# Substitutions in an antibody Fv against a bacterial monooxygenase

Target, a bacterial monooxygenase: MITAVVRYKLPSQIDHATCREHFHKIAPNFREVTGLISKHFVWSQSGWAGGVYQWEGIEDAKAFYTGPWLDGIIQRYGMKPQIDLYEVFAVTDNTSGKVELFKETVASK

Starting Fv, numbered sequentially along each chain: VH: QVQLVQSGAEVKKPGSSVKVSCKASGYTTIDYIISWVRQAPGQGLEWIGGILLNKGRTNYNAKFQGRVTITVDKSTTTAYMELSSLRSEDTAVYFCARRELGLEVYGPLVWGQGTTVTVSS VL: DIQMTQSPSSLSASVGDRVTITCKASQSIESGVAWYQQKPGKAPKFLIYADDFYGSGVPDRFSGSGSGTDFTLTISSLQPEDFATYFCQQDEGTRLTFGQGTKLEIK

Here is the predicted structure of the unmutated complex.
């Protein structure tokens, strides 16, 4: 399991409401993305926005972040996003009451 | 640009089957859905079903469940729709359409040119 | 499943007229709807999604609006090339849902 943290600075013409409306329009398009477990579309009072992704594996994540999604980010926000990938070692999920422990995977950076 | 090129027109007898192909050209490395939609003469658009290219998972309109099979050949980037037990009411133009997943901007349906299927007794 | 009810089913208008076509969803849509133009014997052509995602080469006389259950395509000043059938479209995962279409004819 891979957690990806993606961040970009919003241009001044994209306020909180505009950001929210945009994320509402595009969020359904992430349904069924290969290897994607979940995505949180996030906004910060600092004026940064982004997504926090859970991926089944690193290869699907790398393919996604180097594909057409990246071009769309650069086009809309006028910058390259900051993308950090993390190998997940454990998950505590209080909704299900489960703790998952992950074995070492064959991962590449 | 992605382009969708469909197989040629078909004339079929009732009770037979038809298999329409839809070949994507242009490069894509991201997930997409191929959908099949038909349009009877003078009628609106009717969704038949769709397939997630990478996973091969299908979803069908209940109206066609049991008569339709949608498949994909990843090596040729070609999707197929097969409709069996044809009736005159199946006479229509059959379109494939493609939607890319996970885009940050809106990705509209890209349509093939259509394939006319005529079912006549 | 969400059903899209489009009105009117047909409309006669003259060049220069302002035309409004409406799509009503059976359930609230939090995202948006897409609008397509189709001429006889042709594949549908993408016009606009929601109010701000225009297809390539689509003139600014086309505009989309609406939220929740009610969505509108407006053509501010009809041109001869605009006489066609128009429909709205919405996605539910792999399922596509279309309005019945509006045939726009020359008066």
């Amino acid at each position: 399991m891979i957690t990806a943290v993606v961040r970009y600075k919003l241009p001044s013409q994209i306020d909180h409401a505009t950001c929210r409306e945009h994320f509402h329009k595009i969020a359904p398009n992430f349904r069924e993305v290969t290897g994607l477990i979940s995505k949180h579309f996030v906004w910060s009072q600092s004026g940064w926005a982004g997504g926090v992704y859970q991926w089944e594996g690193i290869e699907d994540a790398k393919a996604f972040y180097t594909g057409p999604w990246l071009d769309g980010i650069i086009q809309r926000y006028g910058m390259k996003p900051q993308i950090d990938l993390y190998e997940v070692f454990a998950v505590t999920d209080n909704t299900s009451g489960k703790v998952e422990l992950f074995k070492e995977t064959v991962a590449s950076k | 640009q992605v382009q969708l090129v469909q197989s040629g027109a078909e004339v079929k007898k009732p009770g037979s089957s038809v298999k329409v192909s839809c070949k994507a050209s242009g490069y894509t490395t991201i997930d997409y859905i191929i959908s099949w939609v038909r349009q009877a003469p003078g009628q609106g658009l009717e969704w038949i079903g769709g397939i997630l290219l990478n996973k091969g998972r299908t979803n069908y309109n209940a109206k066609f469940q049991g008569r339709v099979t949608i498949t994909v050949d990843k090596s040729t980037t070609t999707a197929y729709m097969e409709l069996s037990s044809l009736r005159s009411e199946d006479t229509a133009v059959y379109f494939c359409a493609r939607r890319e997943l996970g885009l940050e901007v809106y990705g509209p349906l890209v349509w093939g040119q259509g394939t006319t299927v005529t079912v006549s007794s | 499943d969400i059903q899209m009810t489009q009105s009117p089913s047909s409309l006669s208008a003259s060049v220069g007229d302002r035309v409004t076509i409406t799509c009503k969803a059976s359930q609230s849509i939090e995202s948006g709807v897409a609008w397509y133009q189709q001429k006889p014997g042709k594949a549908p052509k993408f016009l606009i999604y929601a109010d701000d995602f225009y297809g390539s080469g689509v003139p600014d006389r086309f505009s989309g609006s609406g939220s929740g259950t009610d969505f509108t395509l407006t053509i501010s000043s009809l041109q001869p090339e605009d006489f066609a059938t128009y429909f709205c479209q919405q996605d539910e995962g792999t399922r596509l849902t279309f309005g019945q279409g509006t045939k726009l004819e020359i008066k």

All structures and effects on binding were computed, not measured.

## Heavy-chain Asp31Asn, Leu103Lys and Glu104Asp; light-chain Thr94Phe

This mutant was predicted to bind worse than the starting Fv. In CDR-H3, the shorter Asp104 gained a salt bridge to target Lys39 but lost glutamate's hydrogen bonds to target Trp69 and Tyr77, possibly a poor trade. Heavy-chain Lys103 still lay against target Pro68, heavy-chain Asn31 kept its hydrogen bonds, and light-chain position 94 stayed off the interface.

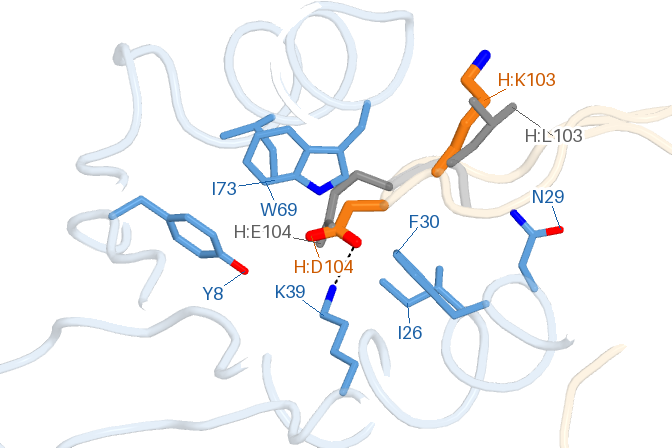
Heavy-chain Glu104Asp and Leu103Lys (old side chains gray, new orange) near target Lys39 and Trp69 (blue). Here and below, any dashes link polar atoms that lie close in one sampled model; the description keeps to bonds found in a majority of the models.

## Heavy-chain Asp31Asn; light-chain Phe53Tyr

Predicted affinity rose, and this mutant became the parent sequence. In CDR-L2, Phe53 had only rested against target His22. Tyrosine, with its hydroxyl, added a hydrogen bond there and also reached target Lys25. In CDR-H1, neutral Asn31 preserved aspartate's hydrogen bonds to target Thr34. Either substitution could have contributed.

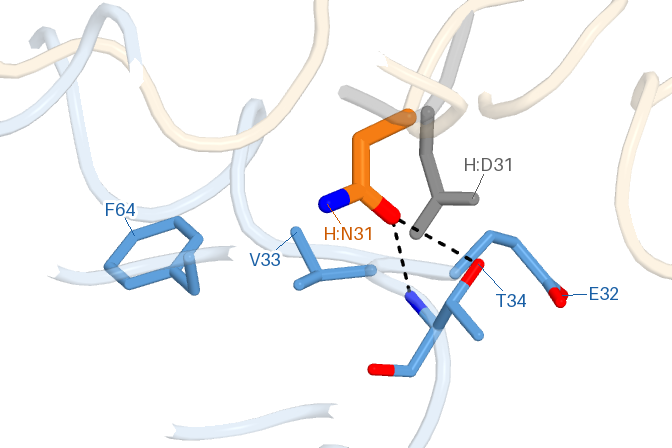
Heavy-chain Asp31Asn beside target Val33 and Thr34.

## Heavy-chain Gly102Asp; light-chain Glu92Met

The modelled interaction became much weaker, and the Fv could not be placed reliably. Heavy-chain Gly102 had formed a backbone-to-backbone hydrogen bond with target Asn29, a close approach that may leave no room for a side chain. Light-chain Glu92 had only grazed target Arg31.

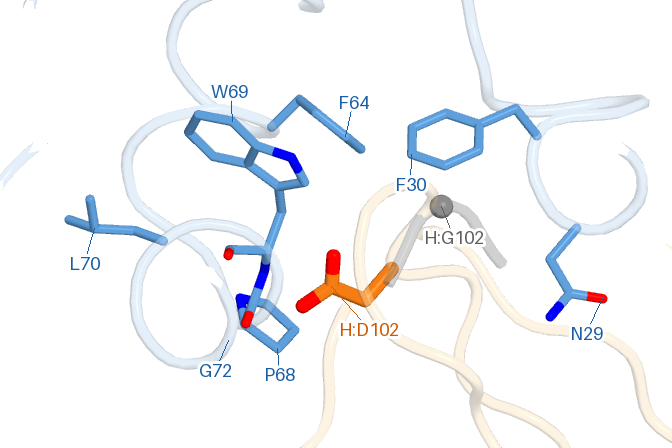
Heavy-chain Gly102Asp overlaid on the parent pose, near target Asn29 and Trp69.

## Heavy-chain Glu104Asp; light-chain Tyr53Phe

Predicted affinity fell sharply. Heavy-chain Asp104 again paired with target Lys39 and lost target Tyr77, while light-chain Phe53 gave up the hydrogen bond to target His22. Glutamate's extra methylene may provide reach that charge alone cannot replace, although the two effects were not separated.

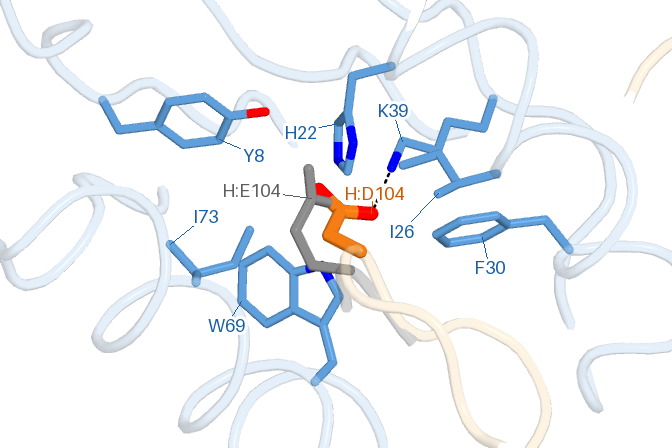
Heavy-chain Glu104Asp among target His22, Lys39 and Ile73.

## Heavy-chain Leu103Phe; light-chain Asp91Tyr

This pair weakened the modelled interaction. Heavy-chain Phe103 sat against target Pro68 as leucine had, and neither residue at light-chain position 91 engaged the target consistently. The contacts did not explain the decline.

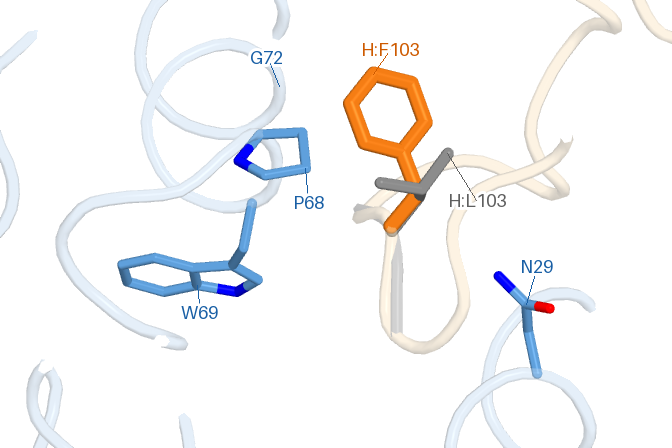
Heavy-chain Leu103Phe beside target Pro68 and Trp69.

## Heavy-chain Gly102Ile and Glu104Tyr

The mutant was predicted to bind much worse, with no dependable binding geometry. Bulky residues replaced both the glycine beside target Asn29 and the glutamate bonded to target His22 and Tyr77. Crowding, lost hydrogen bonds or both could have been responsible.

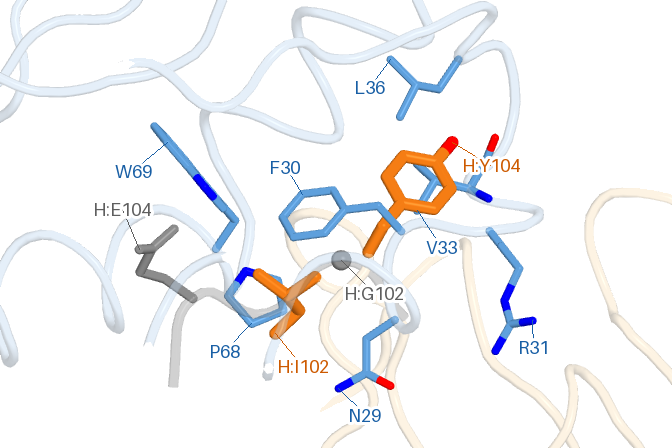
Heavy-chain Gly102Ile and Glu104Tyr overlaid on the parent pose, near target Asn29 and Phe30.

## Heavy-chain Asn54Gly and Tyr106Leu

The modelled interaction grew stronger, and both substitutions entered the parent sequence. Heavy-chain Tyr106 had only brushed target Asn29, whereas leucine nestled against target Ile26 and Asn29. The backbone at heavy-chain positions 102 and 103 also gained hydrogen bonds to that asparagine, suggesting a better-seated loop. In CDR-H2, Gly54 gave up a hydrogen bond to target Thr34.

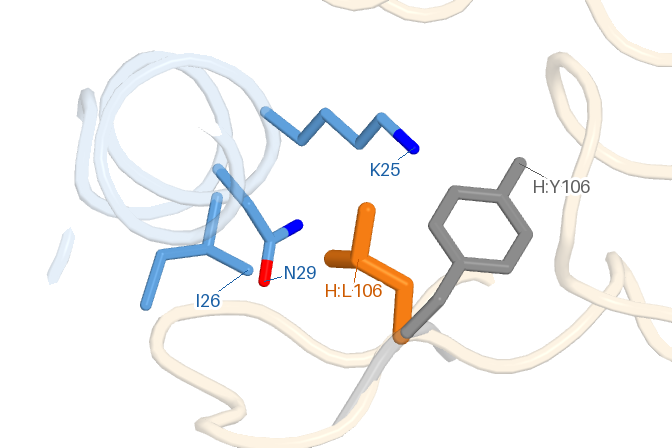
Heavy-chain Tyr106Leu beside target Lys25, Ile26 and Asn29.

## Heavy-chain Leu103Thr; light-chain Asp51Glu

Predicted affinity was essentially unchanged, so the parent sequence stayed. Heavy-chain Thr103 still touched target Pro68 and hydrogen-bonded to target Asn29. Light-chain Glu51 lost aspartate's salt bridge to target Lys25, which was perhaps dispensable or offset by contacts regained elsewhere.

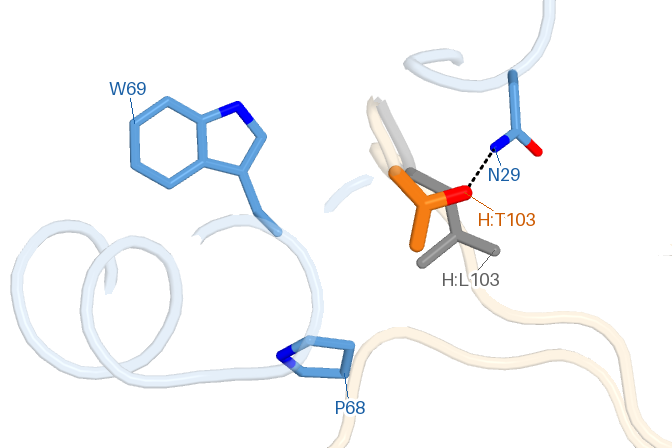
Heavy-chain Leu103Thr near target Asn29 and Pro68.

## Heavy-chain Lys55Asp, Arg57Tyr and Leu101Phe; light-chain Tyr53Asn

Predicted affinity dropped steeply, and no trustworthy complex emerged. CDR-H2 lost Arg57, the salt-bridge partner of target Glu32, and acquired a negative charge that might repel that glutamate. In the parent sequence, heavy-chain Leu101 made only glancing contacts and light-chain Tyr53 no longer made a steady one, but their replacements could also have mattered.

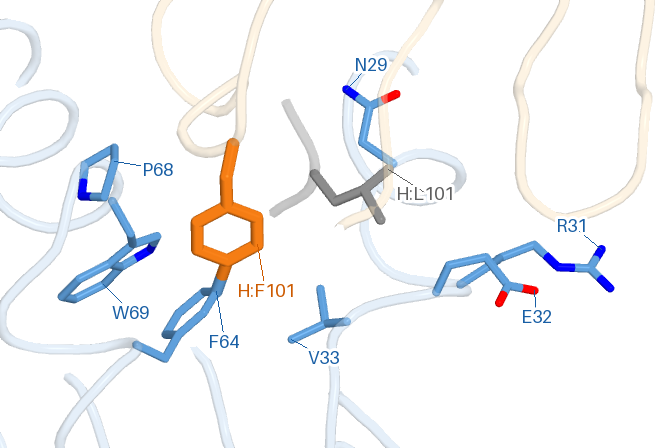
Heavy-chain Leu101Phe near target Glu32, Val33 and Phe64.

## Heavy-chain Gly54Asn and Leu103Thr

This mutant was predicted to bind worse. Heavy-chain Asn54 added hydrogen bonds to target Glu32 and Thr34, yet heavy-chain Gly102 lost one to target Asn29. Since Leu103Thr had made the same contacts in an earlier, neutral mutant, glycine seemed preferable at position 54 despite contacting less.

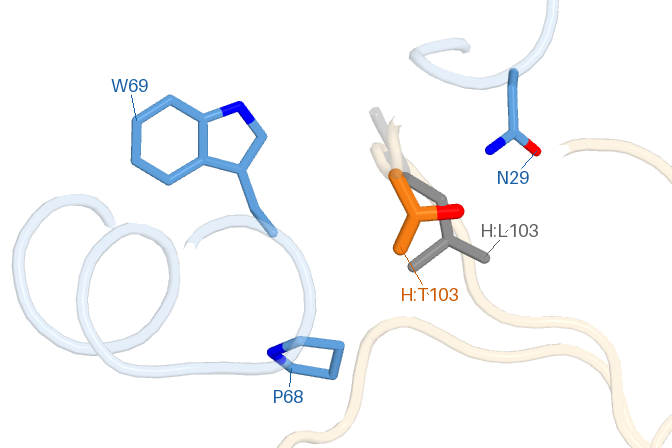
Heavy-chain Leu103Thr with target Asn29, Pro68 and Trp69.

## Heavy-chain Asn31Arg; light-chain Asp52Thr

The modelled interaction weakened greatly, leaving the Fv's placement uncertain. Heavy-chain Asn31 had hydrogen-bonded to target Thr34, and light-chain Asp52 had formed a salt bridge with target Lys25. Arginine was probably too long for the first role, and threonine lacked the charge for the second.

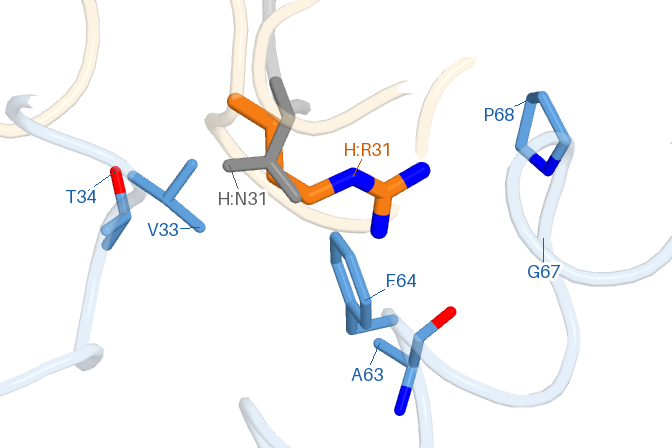
Heavy-chain Asn31Arg near target Val33 and Thr34.

## Heavy-chain Leu103Val, Glu104Leu and Leu106Ile; light-chain Tyr53Trp

Far worse binding was predicted, without a reliable structure. Leucine could not reproduce the side-chain hydrogen bonds from heavy-chain Glu104 to target His22 and Tyr77. That was a plausible cause, though four simultaneous substitutions prevented a firm assignment.

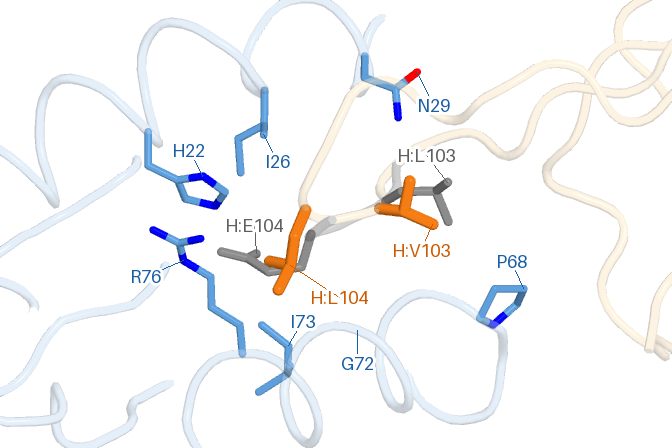
Heavy-chain Glu104Leu and Leu103Val near target His22, Pro68 and Ile73.

## Heavy-chain Gly54Asn, Leu103Ala and Leu106Phe; light-chain Ser31Thr

Predicted affinity fell. Heavy-chain Ala103 lost leucine's hold on target Asn29 and Pro68, and heavy-chain Phe106 lost the packing against target Ile26 and Asn29. As with tyrosine, an aromatic ring appeared to fit poorly there. Heavy-chain Asn54 touched target Thr34, while light-chain position 31 switched from target Lys25 to Pro28.

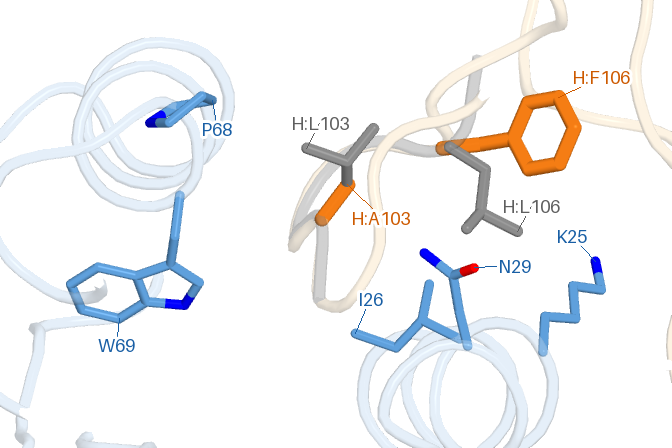
Heavy-chain Leu103Ala and Leu106Phe near target Ile26, Asn29 and Pro68.

## Heavy-chain Thr29Tyr, Glu100Asp and Leu103Val; light-chain Ser31Thr

Predicted affinity rose sharply, making this the parent sequence. In CDR-H1, Thr29 had scarcely reached target Pro68, but tyrosine lay against both Gly67 and Pro68, the kind of surface that suits a flat ring. Heavy-chain Asp100 and Val103 kept their backbone hydrogen bonds to target Asn29, although valine no longer packed against the proline. Light-chain Thr31 again met target Pro28. The tyrosine offered a likely explanation but was not tested alone.

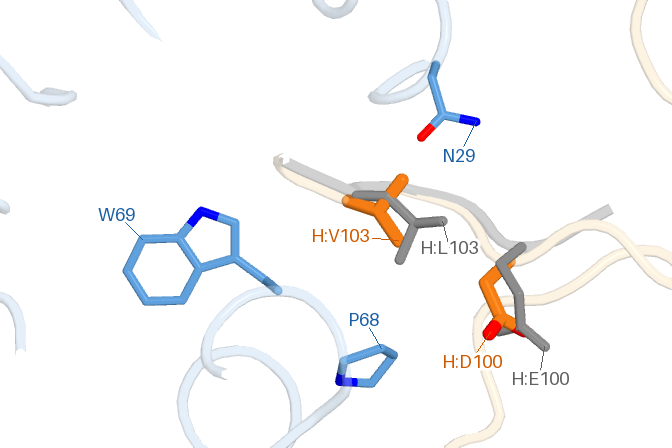
Heavy-chain Leu103Val and Glu100Asp near target Asn29 and Pro68.

## Heavy-chain Tyr29Ser, Val103Ala, Val105Ser and Leu106Ile

The modelled interaction became far weaker. On the heavy chain, Ser29 lost the ring's packing, Ala103 lost the hydrogen bond to target Asn29, and Ser105 lost valine's contact with target Gly72. Heavy-chain Ile106 kept target Ile26 but exchanged Asn29 for Lys25. Shrinking three side chains probably removed too much contact surface.

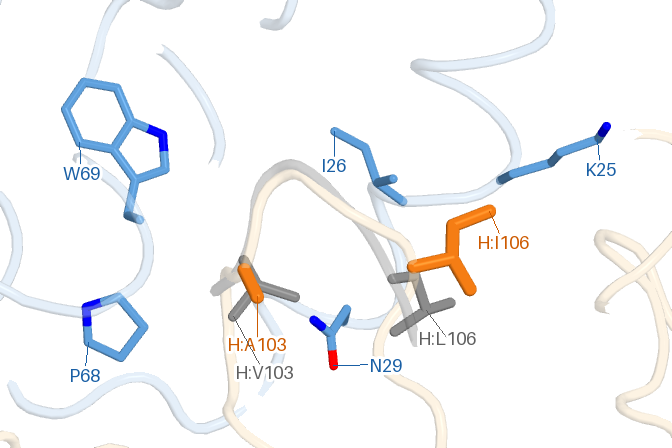
Heavy-chain Leu106Ile and Val103Ala near target Lys25, Ile26 and Asn29.

## The final design and what the predictions favored

The best design, predicted to bind far better than the start, carried heavy-chain Thr29Tyr, Asp31Asn, Asn54Gly, Glu100Asp, Leu103Val and Tyr106Leu, plus light-chain Ser31Thr and Phe53Tyr.

Final sequence: VH: QVQLVQSGAEVKKPGSSVKVSCKASGYTYINYIISWVRQAPGQGLEWIGGILLGKGRTNYNAKFQGRVTITVDKSTTTAYMELSSLRSEDTAVYFCARRDLGVEVLGPLVWGQGTTVTVSS VL: DIQMTQSPSSLSASVGDRVTITCKASQSIETGVAWYQQKPGKAPKFLIYADDYYGSGVPDRFSGSGSGTDFTLTISSLQPEDFATYFCQQDEGTRLTFGQGTKLEIK

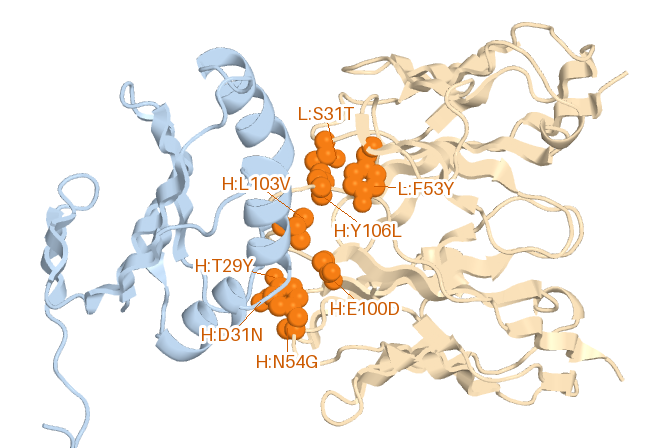
The final complex, with the target pale blue, the Fv pale orange and substituted side chains as orange spheres.

The predictions favored a CDR-H3 backbone held close to target Asn29, with glycine at 102, a glutamate at 104 reaching target His22 and Tyr77, and aliphatic residues at 103, 105 and 106, notably Leu106 against target Ile26.

Around that core, they favored an aromatic heavy-chain residue 29 over target Gly67 and Pro68, a short polar heavy-chain residue 31 at target Thr34, and probably glycine at heavy-chain 54. Charges were complementary: heavy-chain Lys55 and Arg57 faced target Glu32, and light-chain Asp52 faced target Lys25.

Judging from these combined substitutions, the things to avoid were removing those charges and, on the heavy chain, adding a side chain at 102, replacing Glu104, shrinking 103 to alanine or placing an aromatic ring at 106.